Side-chain changes in a minibinder against a cation transporter

The target is a cation transporter from Oceanospirillales.

Target sequence: MNRLEISALEAMTHIDKVTVHSLERMIYQVTLQLDGTTVMLTDAQGKPARFNHTDQIRELLHNARIEKAVMLLPTTFDEMIGRPALTEKTNCEILLGWK

Starting binder sequence: SQYERDERMRKALIRMVKILIKRAQKKGLPEYIKSLNKLLNLLESGEGEPYLDKIKDIVDNIKEAMEAAT

Predicted starting complex, target first:
């Protein structure tokens, strides 16, 4: 997956989609869709940036027009089975309504 | 205690989500209705217990967005 360092966000004025990935209790990671290309937001060390509240993410993106923002919740994830029942749970995309 | 706090939070979130569903129905916002129903299912099934703070974060975002989308 392509990566984008947080420092590059200052120059961004338009984002097609922001996806907030819910990993563990209070850990979010972020991907952006930019003209059909998806990038992972990274810190200065090239590791996925980690956040614990959407306000932190919104502050980084406040200069950009965002067409769509969603959070993905792993509602059917069970690390022991690997093939969960595929209902709305594995595809639990929830609108954040930014802008 | 912590589970008493979590129980109060879960109940409060259920109540708020139900209110927001009614508002979204009145305003004709089907995409928000869909998302809010997913949240309600998580809260009522107990599956959302590990994510209560995240669900609150989402609910706050949706509430603000719906107030702006008059």

The structures and binding effects described here, however plausible, are computed predictions and not measurements.

Problem: The starting binder is our first template. In its helix 2, Glu31 rests against target Leu95. What follows from changing glutamate 31 to aspartate?

Solution: The change is predicted to be tolerated. The shorter acid still reaches Leu95, so its length seems unimportant. Only an improvement replaces the template, so Glu31 stays.

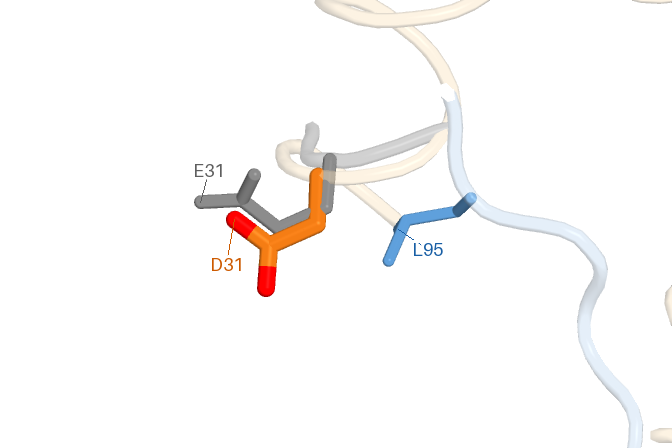
Glutamate 31 to aspartate beside target Leu95, with the old side chain gray, the new one orange and target residues blue. Dashes in these pictures mark polar contacts in a single prediction; the text follows the consensus of the predictions, so the two can differ.

Problem: Binder Leu39 in helix 2 contacts target Ile94, while Ile62 in helix 3 grazes target Ile94, Leu95 and Leu96. What if we change leucine 39 to proline and isoleucine 62 to glutamate?

Solution: Predicted affinity falls sharply, and no reliable binding arrangement emerges. Proline may disrupt the helix, and glutamate brings charge near hydrophobic residues; either could be responsible.

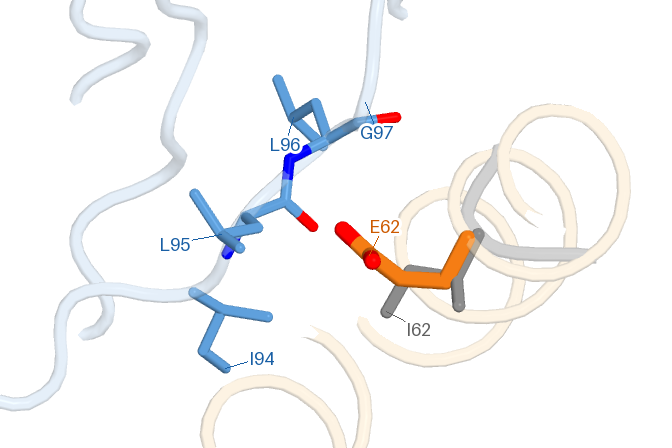
Isoleucine 62 to glutamate, overlaid on the template's pose, near target Ile94, Leu95 and Leu96.

Problem: Lys54 in binder helix 3 touches target Ser22, Arg25, Met26 and Tyr28, hydrogen bonding to Ser22 and the backbone of Glu24, Arg25 and Ile27. How does changing lysine 54 to asparagine fare?

Solution: Predicted affinity rises, and Asn54 enters the template. It keeps the Ser22 bond and Tyr28 contact and bonds to the Met26 backbone, although binder Glu47 leaves target Thr75. A compact amide may suit these polar groups better than a long, flexible cation.

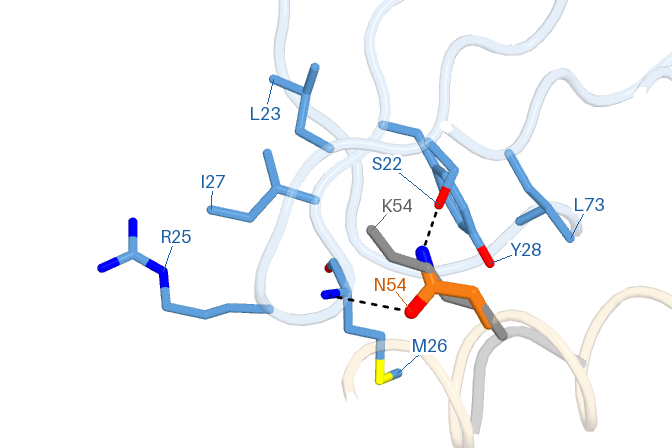
Lysine 54 to asparagine among target Ser22, Arg25, Met26 and Tyr28.

Problem: Ile33 in binder helix 2 has no lasting contact with the target. Does changing isoleucine 33 to valine matter?

Solution: Predicted affinity holds steady, and the template stands. Valine finds no partner either, which probably explains the indifference.

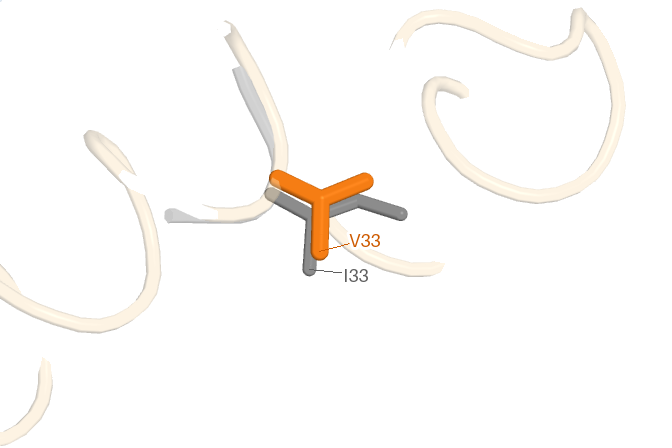
Isoleucine 33 to valine, with no target residue near enough to show.

Problem: In helix 3, binder Ile62 skims target residues 94 to 96, and Ala65 lies against target Gly97. What about isoleucine 62 to glutamine with alanine 65 to isoleucine?

Solution: This step is expected to reduce affinity. Gln62 bonds to the target's Leu95 backbone and Ile65 adds target Trp98 as a neighbour, but binder Asn54 and Asn61 lose bonds to target Met26 and Thr54, respectively. The pair may displace helix 3.

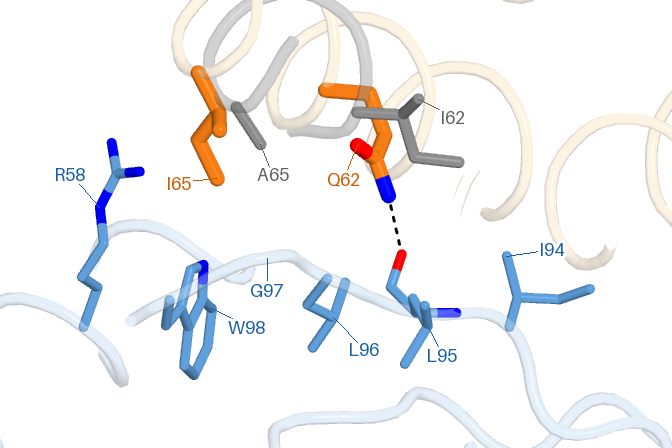
Isoleucine 62 to glutamine and alanine 65 to isoleucine near target Leu95, Gly97 and Trp98.

Problem: Pro50, in a binder loop, only brushes target Arg25. What does changing proline 50 to alanine do?

Solution: It is predicted to be tolerated and is not kept. Alanine brushes Arg25 too, and a new contact between binder Leu42 and target Cys92 apparently adds little.

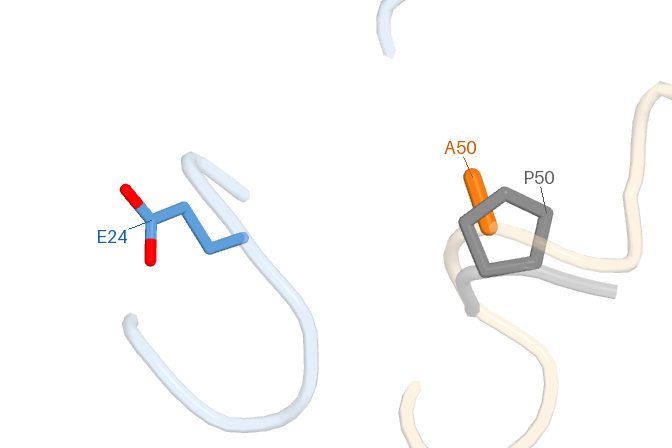
Proline 50 to alanine near target Glu24.

Problem: Binder Glu31 still leans on target Leu95. With Asn54 present, how does glutamate 31 to aspartate behave?

Solution: Predicted affinity again hardly moves, and Glu31 remains. Aspartate preserves the Leu95 contact, while binder Glu47 gains a hydrogen bond to target Thr75 without evident benefit.

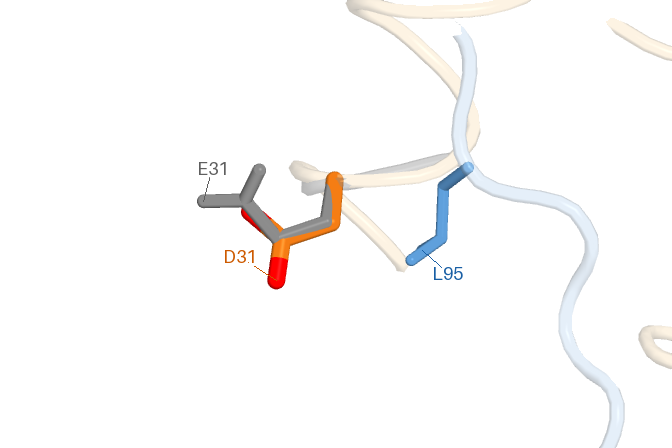
Glutamate 31 to aspartate beside target Leu95.

Problem: Binder Leu39 sits against target Ile94. Asn61 in helix 3 hydrogen bonds to target Thr54 and Trp98 and touches Leu96. What happens on changing leucine 39 to histidine and asparagine 61 to aspartate?

Solution: The pair is predicted to be severely damaging, and the binder cannot be placed with confidence. Histidine makes a hydrophobic contact more polar, and aspartate trades a hydrogen bond donor for a charge. Either may contribute.

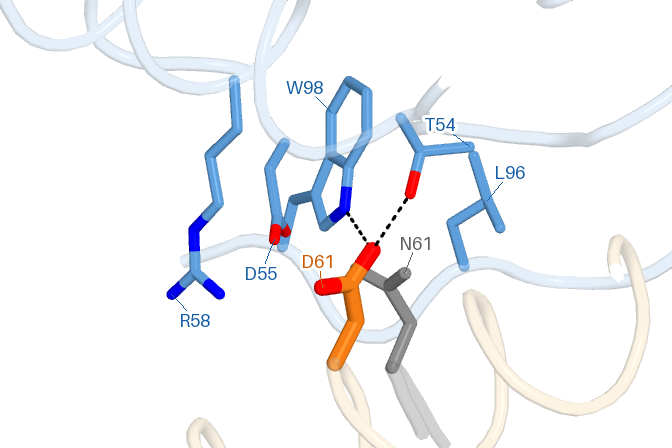
Asparagine 61 to aspartate near target Thr54, Asp55, Leu96 and Trp98.

Problem: Binder loop residue Glu49 has no regular target partner, and Ala65 meets target Gly97. What comes of glutamate 49 to isoleucine with alanine 65 to phenylalanine?

Solution: Together they are expected to enhance affinity, and both join the template. Ile49 grazes target Arg25, Phe65 stays on Gly97, and binder Asn61 loses touch with target Leu96. These contacts do not explain the gain.

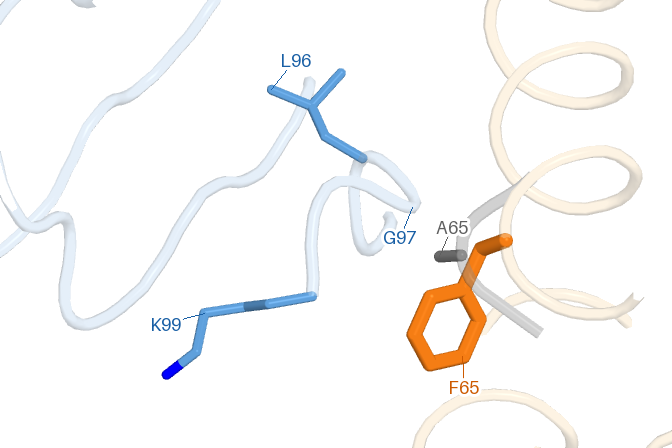
Alanine 65 to phenylalanine near target Leu96, Gly97 and Lys99.

Problem: Tyr32 in binder helix 2 covers target Leu95 and Gly97, and binder Phe65 also meets Gly97. Suppose we change tyrosine 32 to histidine and phenylalanine 65 to valine?

Solution: Predicted affinity falls. Val65 retains Gly97, but His32 reaches only Leu95. Binder Asp6 and Asp53 lose salt bridges to target Arg25, and binder Glu64 approaches the similarly charged target Asp55. The smaller side chains may let the binder settle less favorably.

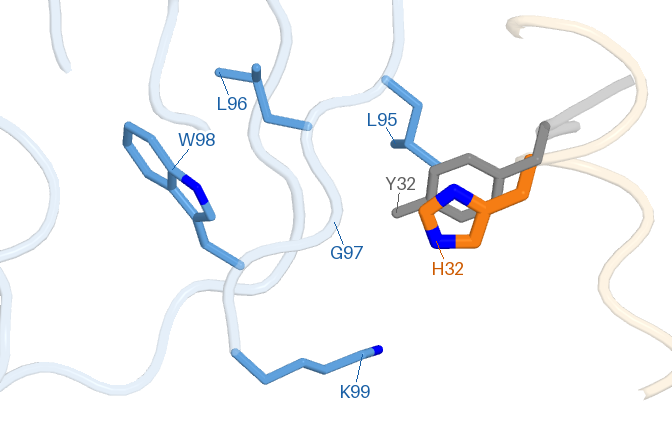
Tyrosine 32 to histidine near target Leu95, Gly97 and Trp98.

Problem: Asp57 in binder helix 3 hydrogen bonds to target Tyr28 and Thr54 and touches His53. What is the effect of aspartate 57 to asparagine?

Solution: The change is predicted to be damaging. Asparagine keeps those bonds and adds one to His53, while binder Tyr32 loses target Gly97. Perhaps the charged carboxylate accepts stronger hydrogen bonds than the amide does.

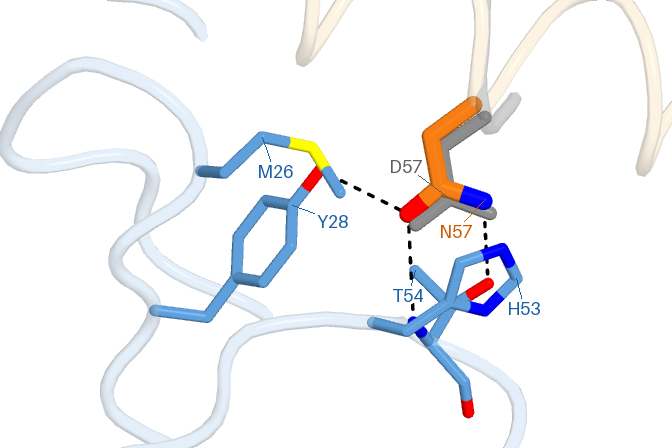
Aspartate 57 to asparagine among target Tyr28, His53 and Thr54.

Problem: Leu42 in binder helix 2 contacts target Leu73, and binder Asn54 bonds to target Ser22 and the Glu24 and Met26 backbone. How do leucine 42 to histidine and asparagine 54 to phenylalanine fare?

Solution: They are expected to reduce affinity greatly. His42 only skims target Leu73 and Thr76. Phe54 lies against target Ser22, Leu23, Met26 and Tyr28, but its ring cannot replace the hydrogen bonds. Both losses plausibly matter.

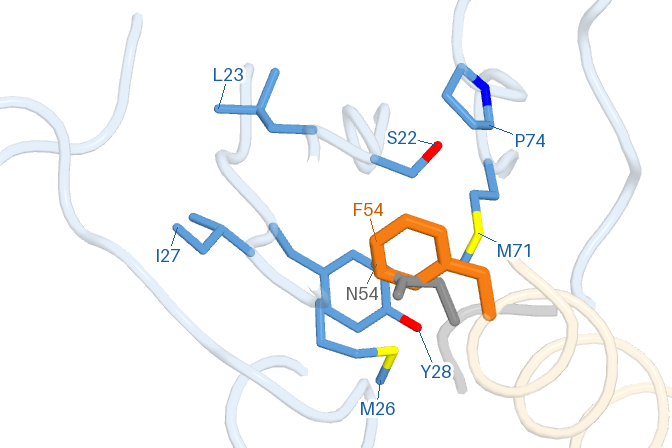
Asparagine 54 to phenylalanine among target Ser22, Leu23, Met26 and Tyr28.

Problem: Ile58 in binder helix 3 presses on target Met71, Ile94 and Leu96, and binder Phe65 on target Gly97. What if we change isoleucine 58 to alanine and phenylalanine 65 to alanine?

Solution: This step is predicted to be advantageous and becomes the template. Ala58 retains only Met71, and Ala65 keeps Gly97. Binder Tyr51 now reaches target Leu73, and binder Asn61 regains Leu96. Less bulk may let the helix sit closer, though neither change is tested alone.

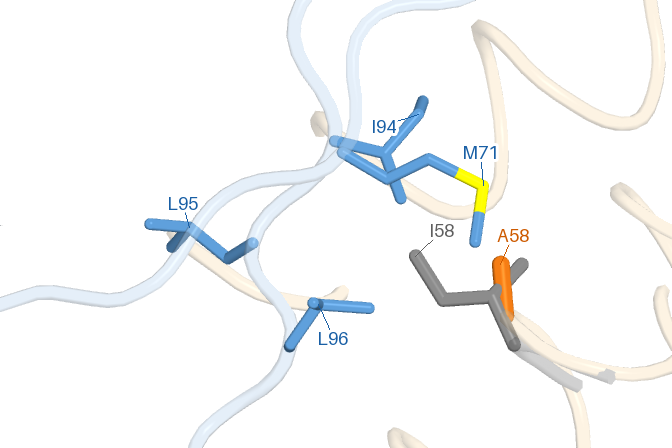
Isoleucine 58 to alanine near target Met71, Ile94 and Leu96.

Problem: Binder loop residue Glu47 hydrogen bonds to target Thr75 and Thr76, while Leu52 in helix 3 brushes target Arg25. What follows from glutamate 47 to alanine with leucine 52 to phenylalanine?

Solution: Predicted affinity falls. Neither replacement holds a target contact, and binder Asp6, Ser35 and Lys38 also lose interactions. Removing the threonine bonds is a plausible cause, but Phe52 may share responsibility.

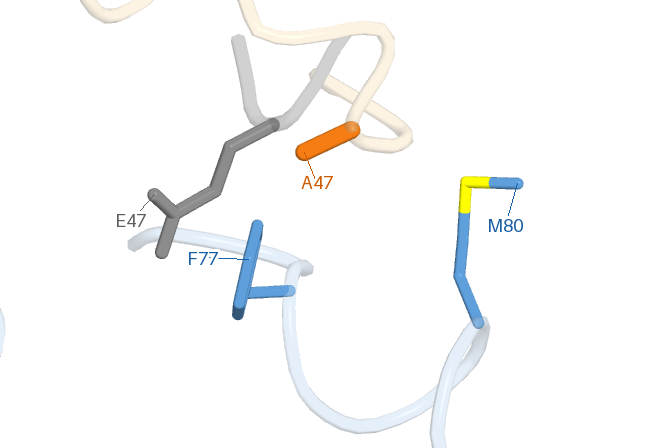
Glutamate 47 to alanine, with the template overlaid on the new pose, near target Phe77 and Met80.

Problem: Binder loop residue Tyr51 touches target Glu24, Leu73 and Pro74. Asp53 in helix 3 touches target Met26 and forms a salt bridge with Arg25. What about tyrosine 51 to valine with aspartate 53 to glutamate?

Solution: The pair is predicted to be tolerated, leaving the template unchanged. Val51 keeps only Glu24, and binder Glu47 releases target Thr76, but Glu53 preserves the salt bridge. Charge may matter more than length at position 53.

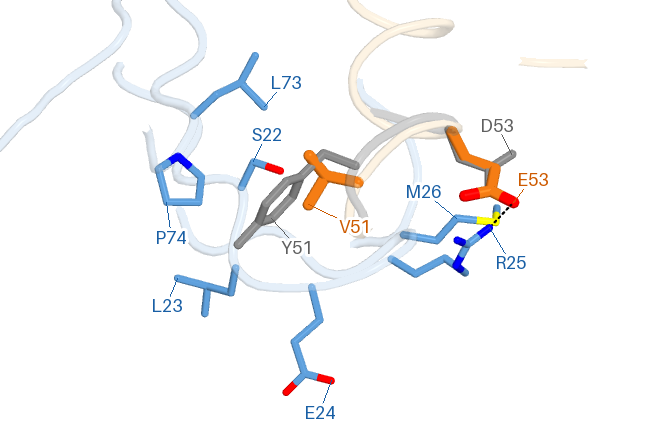
Tyrosine 51 to valine and aspartate 53 to glutamate near target Glu24, Arg25, Leu73 and Pro74.

Problem: Binder Ile62 still lightly contacts target Ile94, Leu95 and Leu96. What does isoleucine 62 to tyrosine do by itself?

Solution: It is expected to reduce affinity. Tyrosine rests on Leu95 and bonds to its backbone, but binder Ser35 shifts from Ile94 to Leu95, and binder Tyr51 and Ile55 lose target Leu73. The ring may secure its own contacts by displacing others.

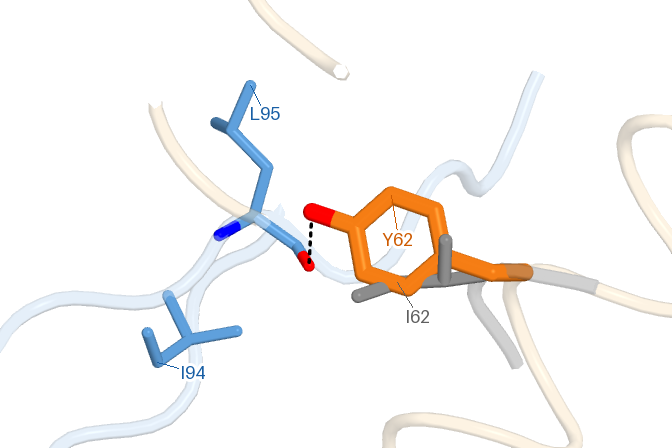
Isoleucine 62 to tyrosine beside target Ile94 and Leu95.

The best design is the template that introduces Ala58, with predicted affinity far above that of the start. It carries glutamate 49 to isoleucine, lysine 54 to asparagine and isoleucine 58 to alanine, with position 65 back at alanine.

Final binder sequence: SQYERDERMRKALIRMVKILIKRAQKKGLPEYIKSLNKLLNLLESGEGIPYLDNIKDAVDNIKEAMEAAT

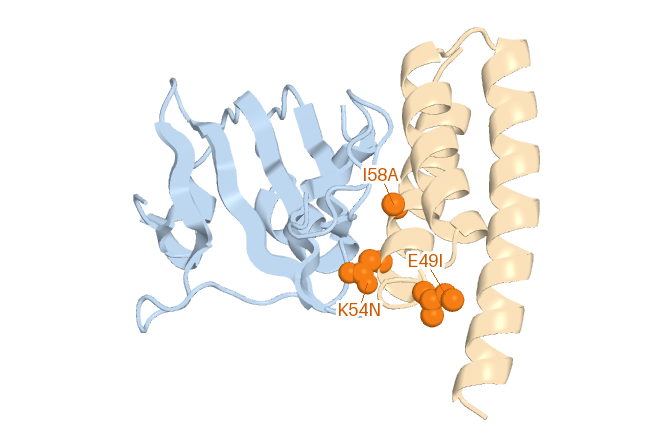
The final complex, with the target pale blue, the binder pale orange and side chains that differ from the start as orange spheres.

What, then, does this target want? The predictions favor compact polar groups along binder helix 3: Asn54 for target Ser22 and the nearby backbone, charged Asp57 for target Tyr28 and Thr54, and Asn61 for target Thr54 and Trp98. Single changes support the first two choices. Paired changes suggest that alanine suits position 58 and suffices at 65, while the contribution of Ile49 remains uncertain.

On helix 2, the favored design sets hydrophobic Leu39 against target Ile94, Leu42 against target Leu73 and Cys92, and aromatic Tyr32 against target Gly97. Acids surround these contacts: binder Asp6 and Asp53 pair with target Arg25, Glu64 with target Arg58, and Glu47 with target Thr75 and Thr76.

The predictions disfavor asparagine at binder position 57 and tyrosine at 62, even though each adds a hydrogen bond. Less directly, from paired changes, they caution against polar residues at 62, proline or histidine at 39, histidine at 32 or 42, phenylalanine at 54 and removal of the acid at 47.